# Fitting an antibody Fv to an acidic helical face of YmjA

This site on YmjA, an uncharacterized *Escherichia coli* protein, mixes carboxylates with a few basic and hydrophobic side chains. A binder has to cover the nonpolar patches while offering polar partners to the charges it takes out of water.

Target: MNHDIPLKYFDIADEYATECAEPVAEAERTPLAHYFQLLLTRLMNNEEISEEAQHEMAAEAGINPVRIDEIAEFLNQWGNE

Starting Fv: VH: QVQLQESGPGLVKPSETLSLTCTVSGFPVLDALWHWVRQAPGKGLEWLGVIKGEGIRVYNTPFTSRLTISVDTSKNQFSLKLSSVTAADTAVYYCARTRSLALAHWGQGTLVTVSS VL: EIVLTQSPDFQSVTPKEKVTITCRASQSIGKDLHWYQQKPDQSPKLLIKHASTLQSGIPSRFSGSGSGTDFTLTINSLEAEDAATYYCQQSDTDLLTFGQGTKLEIK

The two are predicted to dock like this:
Amino acid sequence: MNHDIPLKYFDIADEYATECAEPVAEAERTPLAHYFQLLLTRLMNNEEISEEAQHEMAAEAGINPVRIDEIAEFLNQWGNE
Amino acid sequence: QVQLQESGPGLVKPSETLSLTCTVSGFPVLDALWHWVRQAPGKGLEWLGVIKGEGIRVYNTPFTSRLTISVDTSKNQFSLKLSSVTAADTAVYYCARTRSLALAHWGQGTLVTVSS
Amino acid sequence: EIVLTQSPDFQSVTPKEKVTITCRASQSIGKDLHWYQQKPDQSPKLLIKHASTLQSGIPSRFSGSGSGTDFTLTINSLEAEDAATYYCQQSDTDLLTFGQGTKLEIK
């Protein structure tokens, strides 16, 4: 496992995995945590994030880009409960 | 519903190893972050450490040489071992689970007394 | 290590009054700050996550605010059942830390 990713992003990825339409394989968990790290770091800096930037981050993290829109929807709901 | 329950001996002799188990119901132990937190009598909460899966562990700095957190997937449990205990380790020990970055689920706690 | 300092350590409060408890972090933690209530002989209970999100089942008289280094828990009209110790806790880093606690008592 890549210990360089803070555990909080694994927590978020694990929560996404309980809600997503397509099941998350074990091998996808670290790439998902990395994608959440890239995305949330920019959102916390109040950056507007283009579709192109989301695809670039998905490629960097190694996630399937079909998850991009579902992750964005998940984050809009995440933490509001 | 996720439920956590601590178990283990309530009395431990100085210099020995404190060993506790948290039994998890309603959620797979491999699929979340699991914590140990303790509270000495009349004192505040002290975070001890966390485990994710079978291999990722982070321990609070004063405990890095004495603390081991482990998972037993067959029993859906995670555990605490704290070696070389003294009276300062007397506390109520809680297990807890992260959800949305917060410690949303807690066990009832178990008092461990370190005494001769 | 991120140190969380709560104020006050202790407060004796008349019912129906407004109570304010602060938590200050030694470095910016964004909104990764959570509040817990602990009554005697009970485990902590999560009240507020992410600085301001009230948890289900928690009375609306509880609210939280802040970001960065300065955070506030407010009880707008204190009830007798709110006598407890309150803790803040940060999750910005992998090394979680708690504030030292604020004990509220009823006059």
């Amino acid at each position: 496992m890549n210990h360089d990713i803070p555990l909080k992003y694994f927590d978020i990825a694990d929560e996404y995995a309980t809600e997503c339409a397509e099941p998350v394989a074990e091998a996808e968990r670290t790439p998902l945590a990395h994608y959440f790290q890239l995305l949330l770091t920019r959102l916390m800096n109040n950056e507007e994030i283009s579709e192109e930037a989301q695809h670039e981050m998905a490629a960097e993290a190694g996630i399937n880009p079909v998850r991009i829109d579902e992750i964005a929807e998940f984050l809009n709901q995440w933490g509001n409960e | 519903q996720v439920q956590l329950q601590e178990s283990g001996p309530g009395l431990v002799k100085p210099s020995e190893t404190l060993s506790l188990t948290c039994t998890v119901s309603g959620f797979p132990v491999l699929d979340a972050l699991w914590h140990w937190v303790r509270q000495a009598p009349g004192k505040g909460l002290e975070w001890l450490g966390v485990i994710k899966g079978e291999g990722i562990r982070v321990y609070n700095t004063p405990f890095t040489s004495r603390l081991t957190i482990s998972v037993d997937t067959s029993k859906n449990q995670f555990s605490l071992k704290l070696s070389s205990v003294t009276a300062a380790d007397t506390a109520v020990y809680y297990c807890a689970r992260t959800r949305s970055l917060a410690l949303a689920h807690w066990g009832q706690g178990t008092l461990v007394t370190v005494s001769s | 290590e991120i140190v969380l300092t709560q104020s006050p350590d202790f407060q004796s409060v008349t019912p129906k009054e407004k109570v304010t408890i602060t938590c200050r972090a030694s470095q910016s933690i964004g909104k990764d700050l959570h509040w817990y209530q602990q009554k005697p002989d009970q485990s902590p209970k999560l009240l507020i996550k992410h600085a301001s999100t009230l948890q289900s089942g928690i009375p609306s008289r509880f609210s939280g605010s802040g970001s960065g280094t300065d955070f506030t828990l407010t009880i707008n009209s204190l009830e007798a059942e709110d006598a407890a110790t309150y803790y803040c806790q940060q999750s910005d880093t992998d090394l979680l830390t708690f504030g030292q606690g604020t004990k509220l008592e009823i006059k």

All structures and outcomes here are computed, and none has been checked by experiment. Numbering is sequential along each chain; binder residues are marked VH or VL, and unmarked residues are the target's.

Initially, VH CDR3 lies against D11, E15 and W78, VH CDR2 meets L7, F10 and D14, and VL aspartates pair with K8. Each mutant is built on and compared with the template, the best design so far.

## 1. VH K52F

VH K52F is predicted to diminish binding. The CDR2 lysine rests against F10 and forms a salt bridge with D14. Phenylalanine keeps the F10 contact and reaches R29, but offers the carboxylate no polar partner, which probably accounts for the loss.

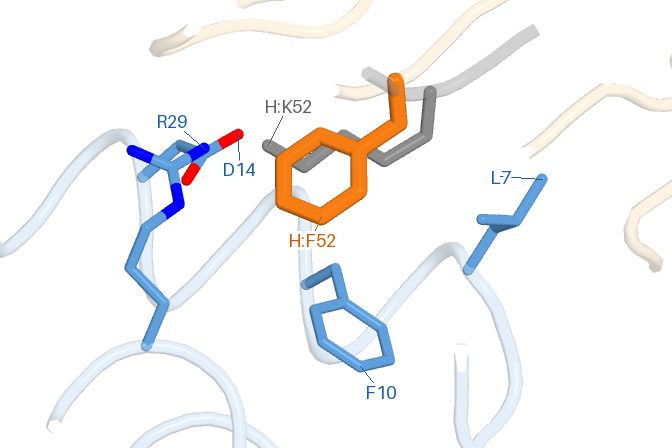
VH K52F, with the old side chain gray, the new one orange, and target L7, F10, D14 and R29 blue. Here and below, any dashes link polar atoms that lie close in one sampled model; a bond that most other predictions lack is treated as absent in the text.

## 2. VH K52R

With VH K52R the modelled interface improves, and this mutant becomes the template. Arginine retains the F10 contact and the D14 salt bridge, although it approaches the like-charged R29. Its broad guanidinium may suit the neighboring ring and carboxylate better than an amine does.

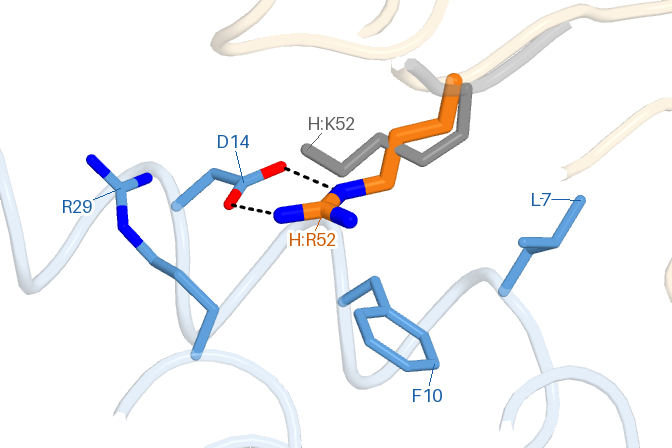
VH K52R beside target L7, F10, D14 and R29.

## 3. VH R99K

VH R99K is predicted to boost binding slightly and is carried forward. This CDR3 arginine forms salt bridges with E15 and E81, whereas lysine simply lies against E15. The contacts do not explain the gain, but they suggest that those ion pairs are dispensable.

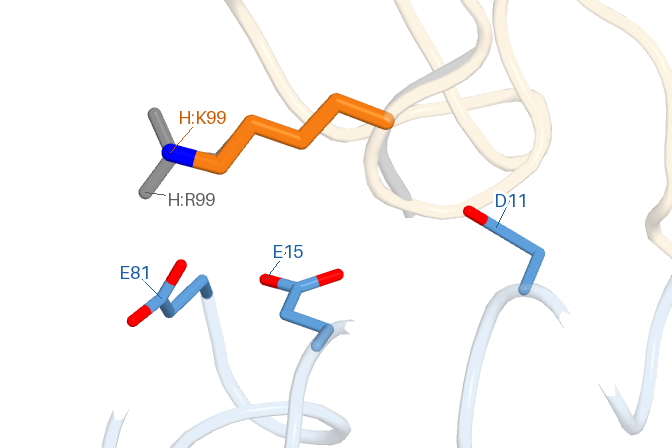
VH R99K with target D11, E15 and E81.

## 4. VH A104L

VH A104L leaves predicted binding about the same, so the template stands. Neither side chain makes steady contact with the target from this end of CDR3, and the added hydrophobic bulk apparently has nothing on YmjA to cover.

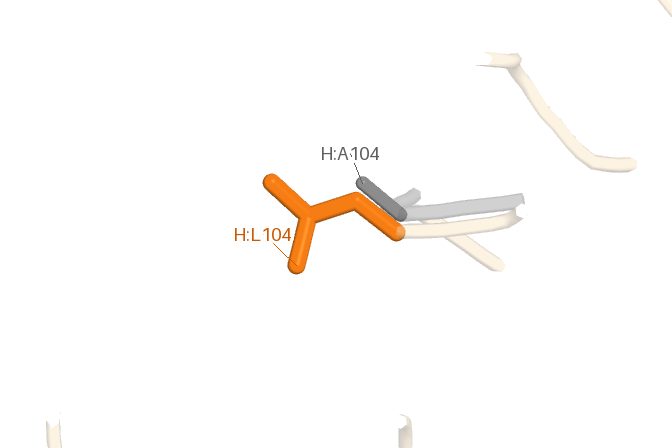
VH A104L, with no target residue close enough to be drawn.

## 5. VH G55D

The modelled interface is no better or worse with VH G55D, which is not kept. Glycine has no steady contact, while aspartate hydrogen-bonds to N2. This gain in CDR2 may be offset in CDR3, where VH S100 loses contact with W78 and VH L101 with I12.

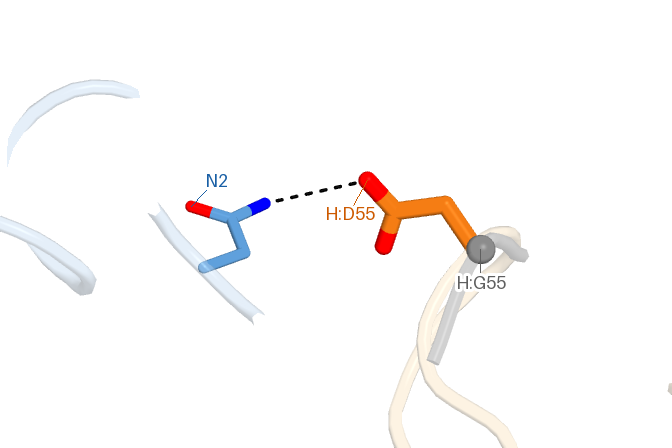
VH G55D near target N2.

## 6. VL D92Y

VL D92Y makes little difference to predicted binding and is set aside. The CDR3 aspartate's salt bridge with K8 gives way to a hydrogen bond from the tyrosine backbone. VL D32 still pairs with K8, which may make the second acid expendable.

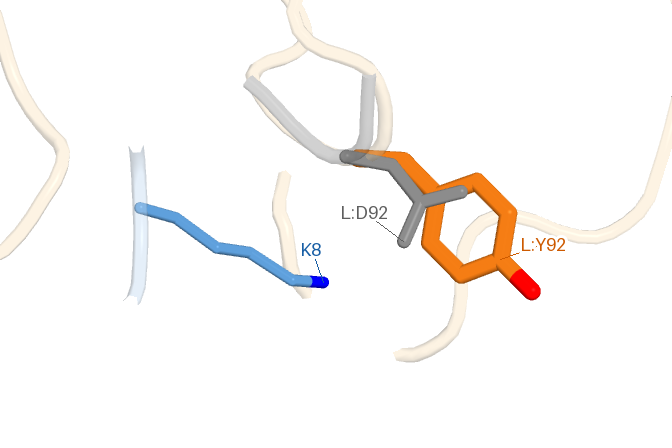
VL D92Y beside target K8.

## 7. VH D31S

Predicted binding holds level with VH D31S, and the template keeps its aspartate. That CDR1 residue pairs with R29 but also sits near the acidic E26; serine only grazes D14 and R29. Removing an attraction and a repulsion together plausibly cancels out.

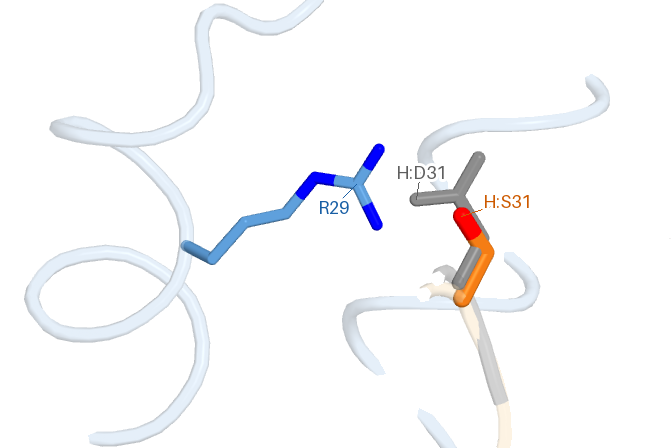
VH D31S with target R29.

## 8. VH A32H

The modelled interface deteriorates with VH A32H. Alanine scarcely reaches D14, while histidine presses against it and adds a hydrogen bond through its own backbone. However, VH F27 loses T18 and VH D31 comes close to the like-charged D14, suggesting that the larger residue displaces CDR1 unfavorably.

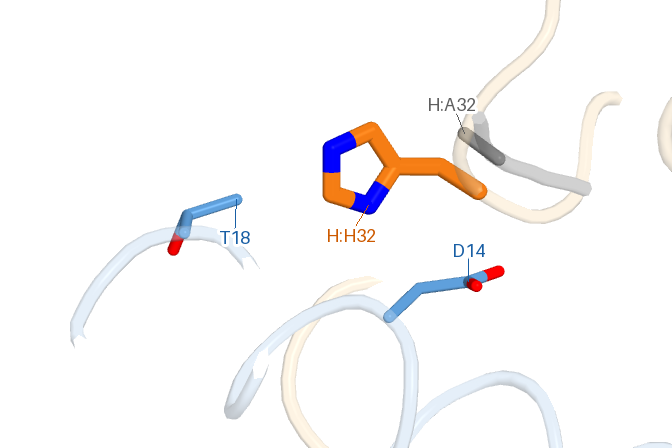
VH A32H alongside target D14 and T18.

## 9. VL D94N

VL D94N is expected to diminish binding. The amide preserves this CDR3 residue's contact with L7 and its hydrogen bond to the L7 backbone, but exchanges P6 for M1. VH S100 also loses W78, and VH L101 loses I12. Those same losses are tolerated with VH G55D, so the missing charge or P6 contact seems the likelier cause.

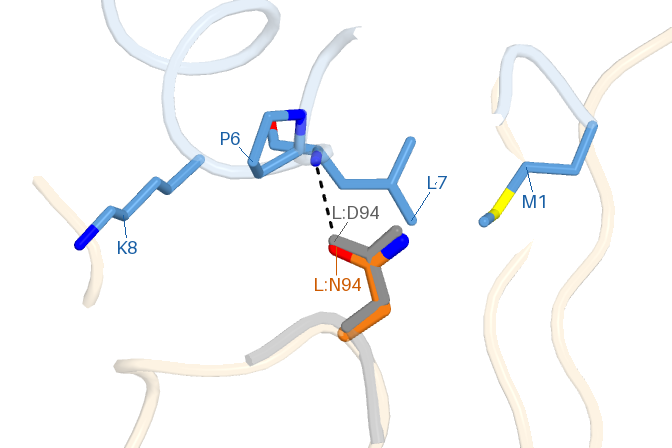
VL D94N with target M1, P6, L7 and K8.

## 10. VH S100H

With VH S100H the modelled interface deteriorates sharply. Serine hydrogen-bonds to D11 and E15 through its backbone, and to E15 through its hydroxyl. Histidine gives up this network to lie against W78, G79 and E81, bonding to the G79 backbone, while VH CDR1 loses its contact with T18 and its salt bridge to R29. A small residue seems necessary to seat the CDR3 backbone against the carboxylates.

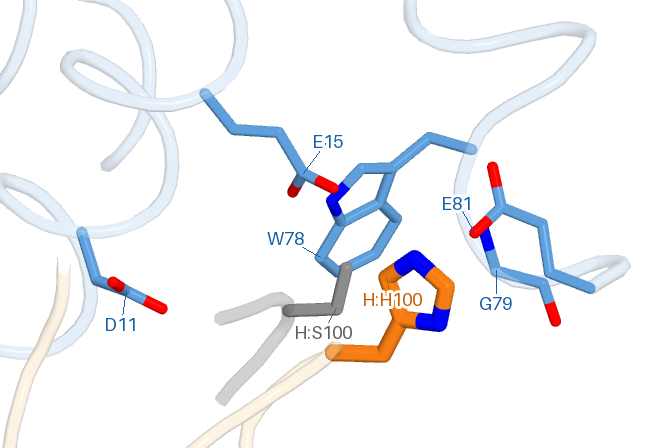
VH S100H among target D11, E15, W78, G79 and E81.

## 11. VH L101E

VH L101E is predicted to diminish binding. The CDR3 leucine nestles among K8, D11, I12 and W78. Glutamate keeps the K8 contact and the backbone hydrogen bond to D11, but loses the hydrophobic contacts with I12 and W78. A carboxylate probably fits poorly between these nonpolar groups and the acidic D11.

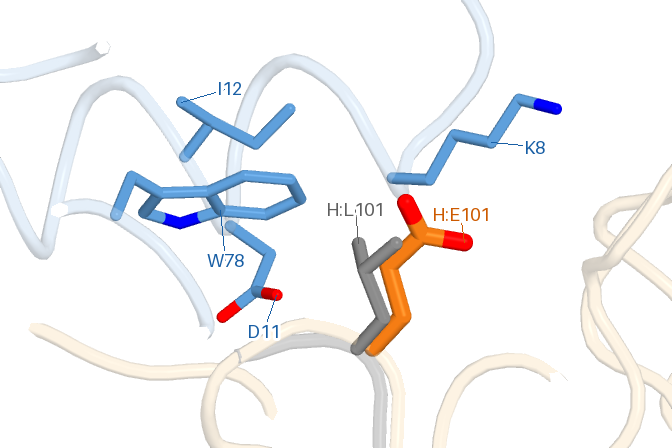
VH L101E with target K8, D11, I12 and W78.

## 12. VH R52K

The modelled interface deteriorates on the reversion VH R52K, in agreement with the earlier comparison. Both residues touch F10, pair with D14 and sit near R29. With lysine, though, VH I56 loses L7 and F10, so arginine may help position the rest of CDR2.

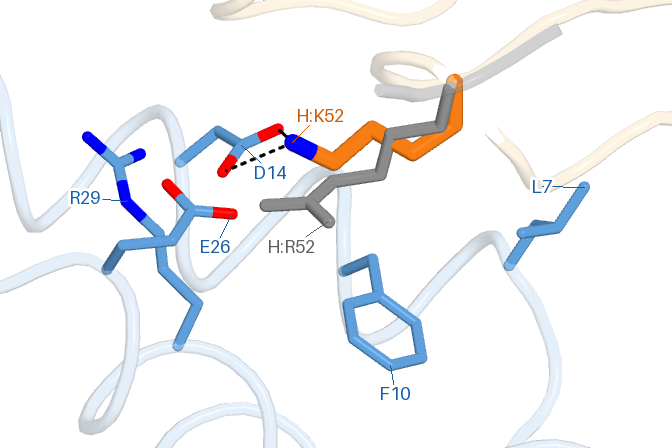
VH R52K near target L7, F10, D14, E26 and R29.

## 13. VH R52Y

VH R52Y leaves predicted binding essentially unchanged, and arginine stays. Tyrosine replaces the D14 salt bridge with a hydrogen bond and spreads over M1, L7, F10 and D14, although VH CDR1 loses interactions with T18 and R29. Set beside the phenylalanine result, this suggests that a polar link to D14 matters more than positive charge.

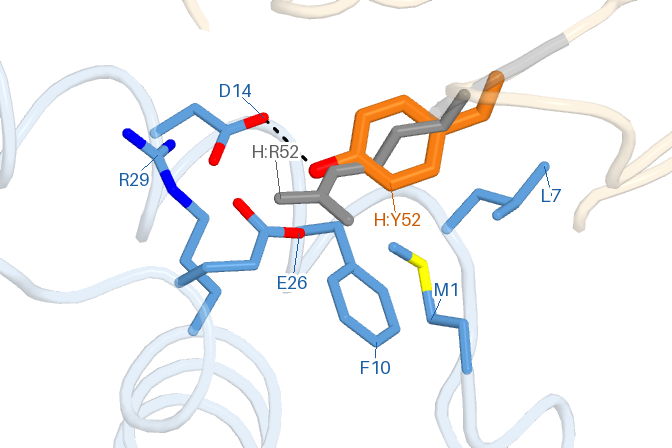
VH R52Y with target M1, L7, F10, D14, E26 and R29.

## 14. VH K99Y

The modelled interface improves slightly with VH K99Y, giving a new template. Tyrosine leans on E15 as lysine does, and VH S100 loses its W78 contact. The ring may cover E15 a little better, but the contacts give no clear explanation.

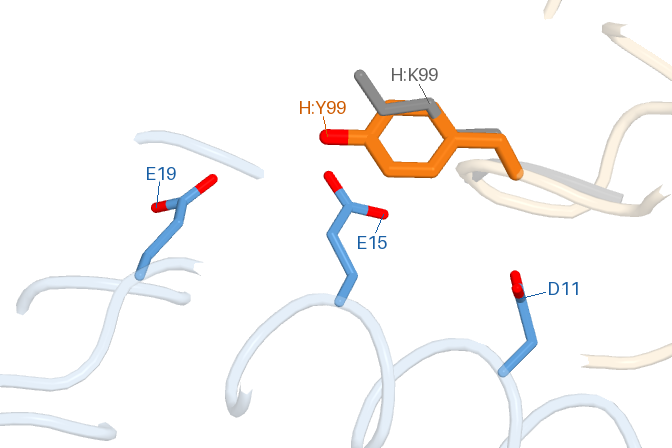
VH K99Y beside target D11, E15 and E19.

## 15. VH L101Y

VH L101Y is predicted to diminish binding. Tyrosine retains K8, D11 and W78, along with the backbone hydrogen bond to D11, but no longer touches I12. Glutamate loses I12 too, so the branched aliphatic shape of leucine appears to fit this patch better.

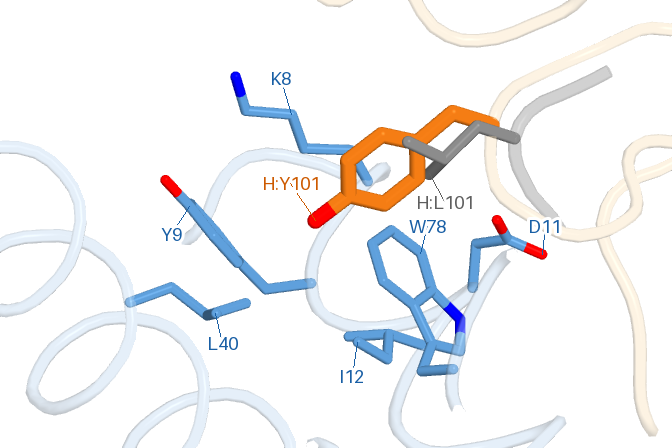
VH L101Y among target K8, Y9, D11, I12, L40 and W78.

## 16. VH Y99N

Predicted binding is about the same with VH Y99N, and tyrosine is retained. Asparagine only brushes D11 and E15, while VH S100 regains W78 and VL T53 hydrogen-bonds to the G79 backbone. These gains may compensate, and an aromatic ring does not appear essential here.

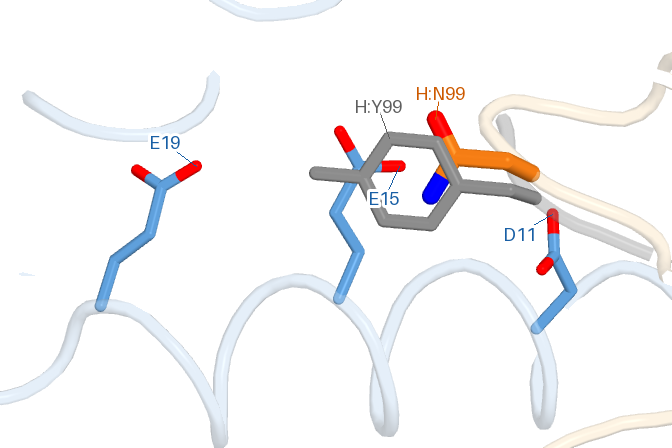
VH Y99N with target D11, E15 and E19.

## The resulting design

The best design is VH K52R/R99Y, with the second substitution reached by way of lysine. Its interface is modelled with confidence, and its predicted binding is far better than that of the starting Fv.

Final Fv: VH: QVQLQESGPGLVKPSETLSLTCTVSGFPVLDALWHWVRQAPGKGLEWLGVIRGEGIRVYNTPFTSRLTISVDTSKNQFSLKLSSVTAADTAVYYCARTYSLALAHWGQGTLVTVSS VL: EIVLTQSPDFQSVTPKEKVTITCRASQSIGKDLHWYQQKPDQSPKLLIKHASTLQSGIPSRFSGSGSGTDFTLTINSLEAEDAATYYCQQSDTDLLTFGQGTKLEIK

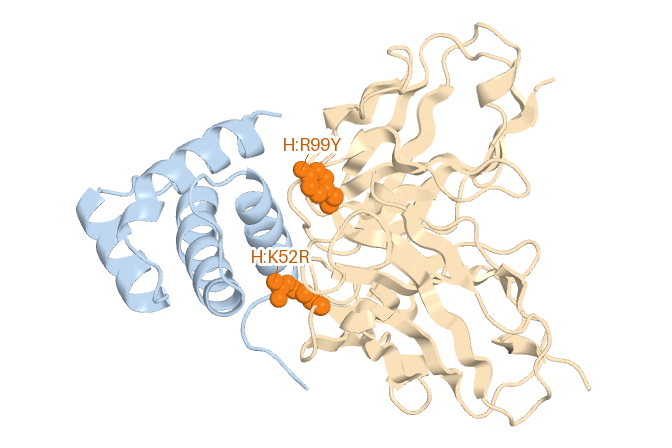
The whole final complex, with the target pale blue, the binder pale orange and the VH K52R/R99Y side chains as orange spheres.

## What YmjA wants from a binder

The predictions favor a VH CDR3 whose backbone hydrogen-bonds to D11 and E15, with a small hydroxyl-bearing residue at VH 100 and leucine at VH 101 to reach I12 and W78. At VH 52 they favor a broad side chain that covers F10 and donates a hydrogen bond to D14, as arginine and tyrosine do. Aspartate is preferred to asparagine at VL 94, beside P6 and L7.

VH 99 is permissive and leans slightly toward neutral residues, despite the acidic surface. The salt bridges from VH D31 and VL D92 each appear replaceable, and the substitutions tried at VH 55 and VH 104 bring no net gain. The models argue against bulk at VH 32 and especially VH 100, an acid or aromatic ring at VH 101, and a purely nonpolar ring at VH 52.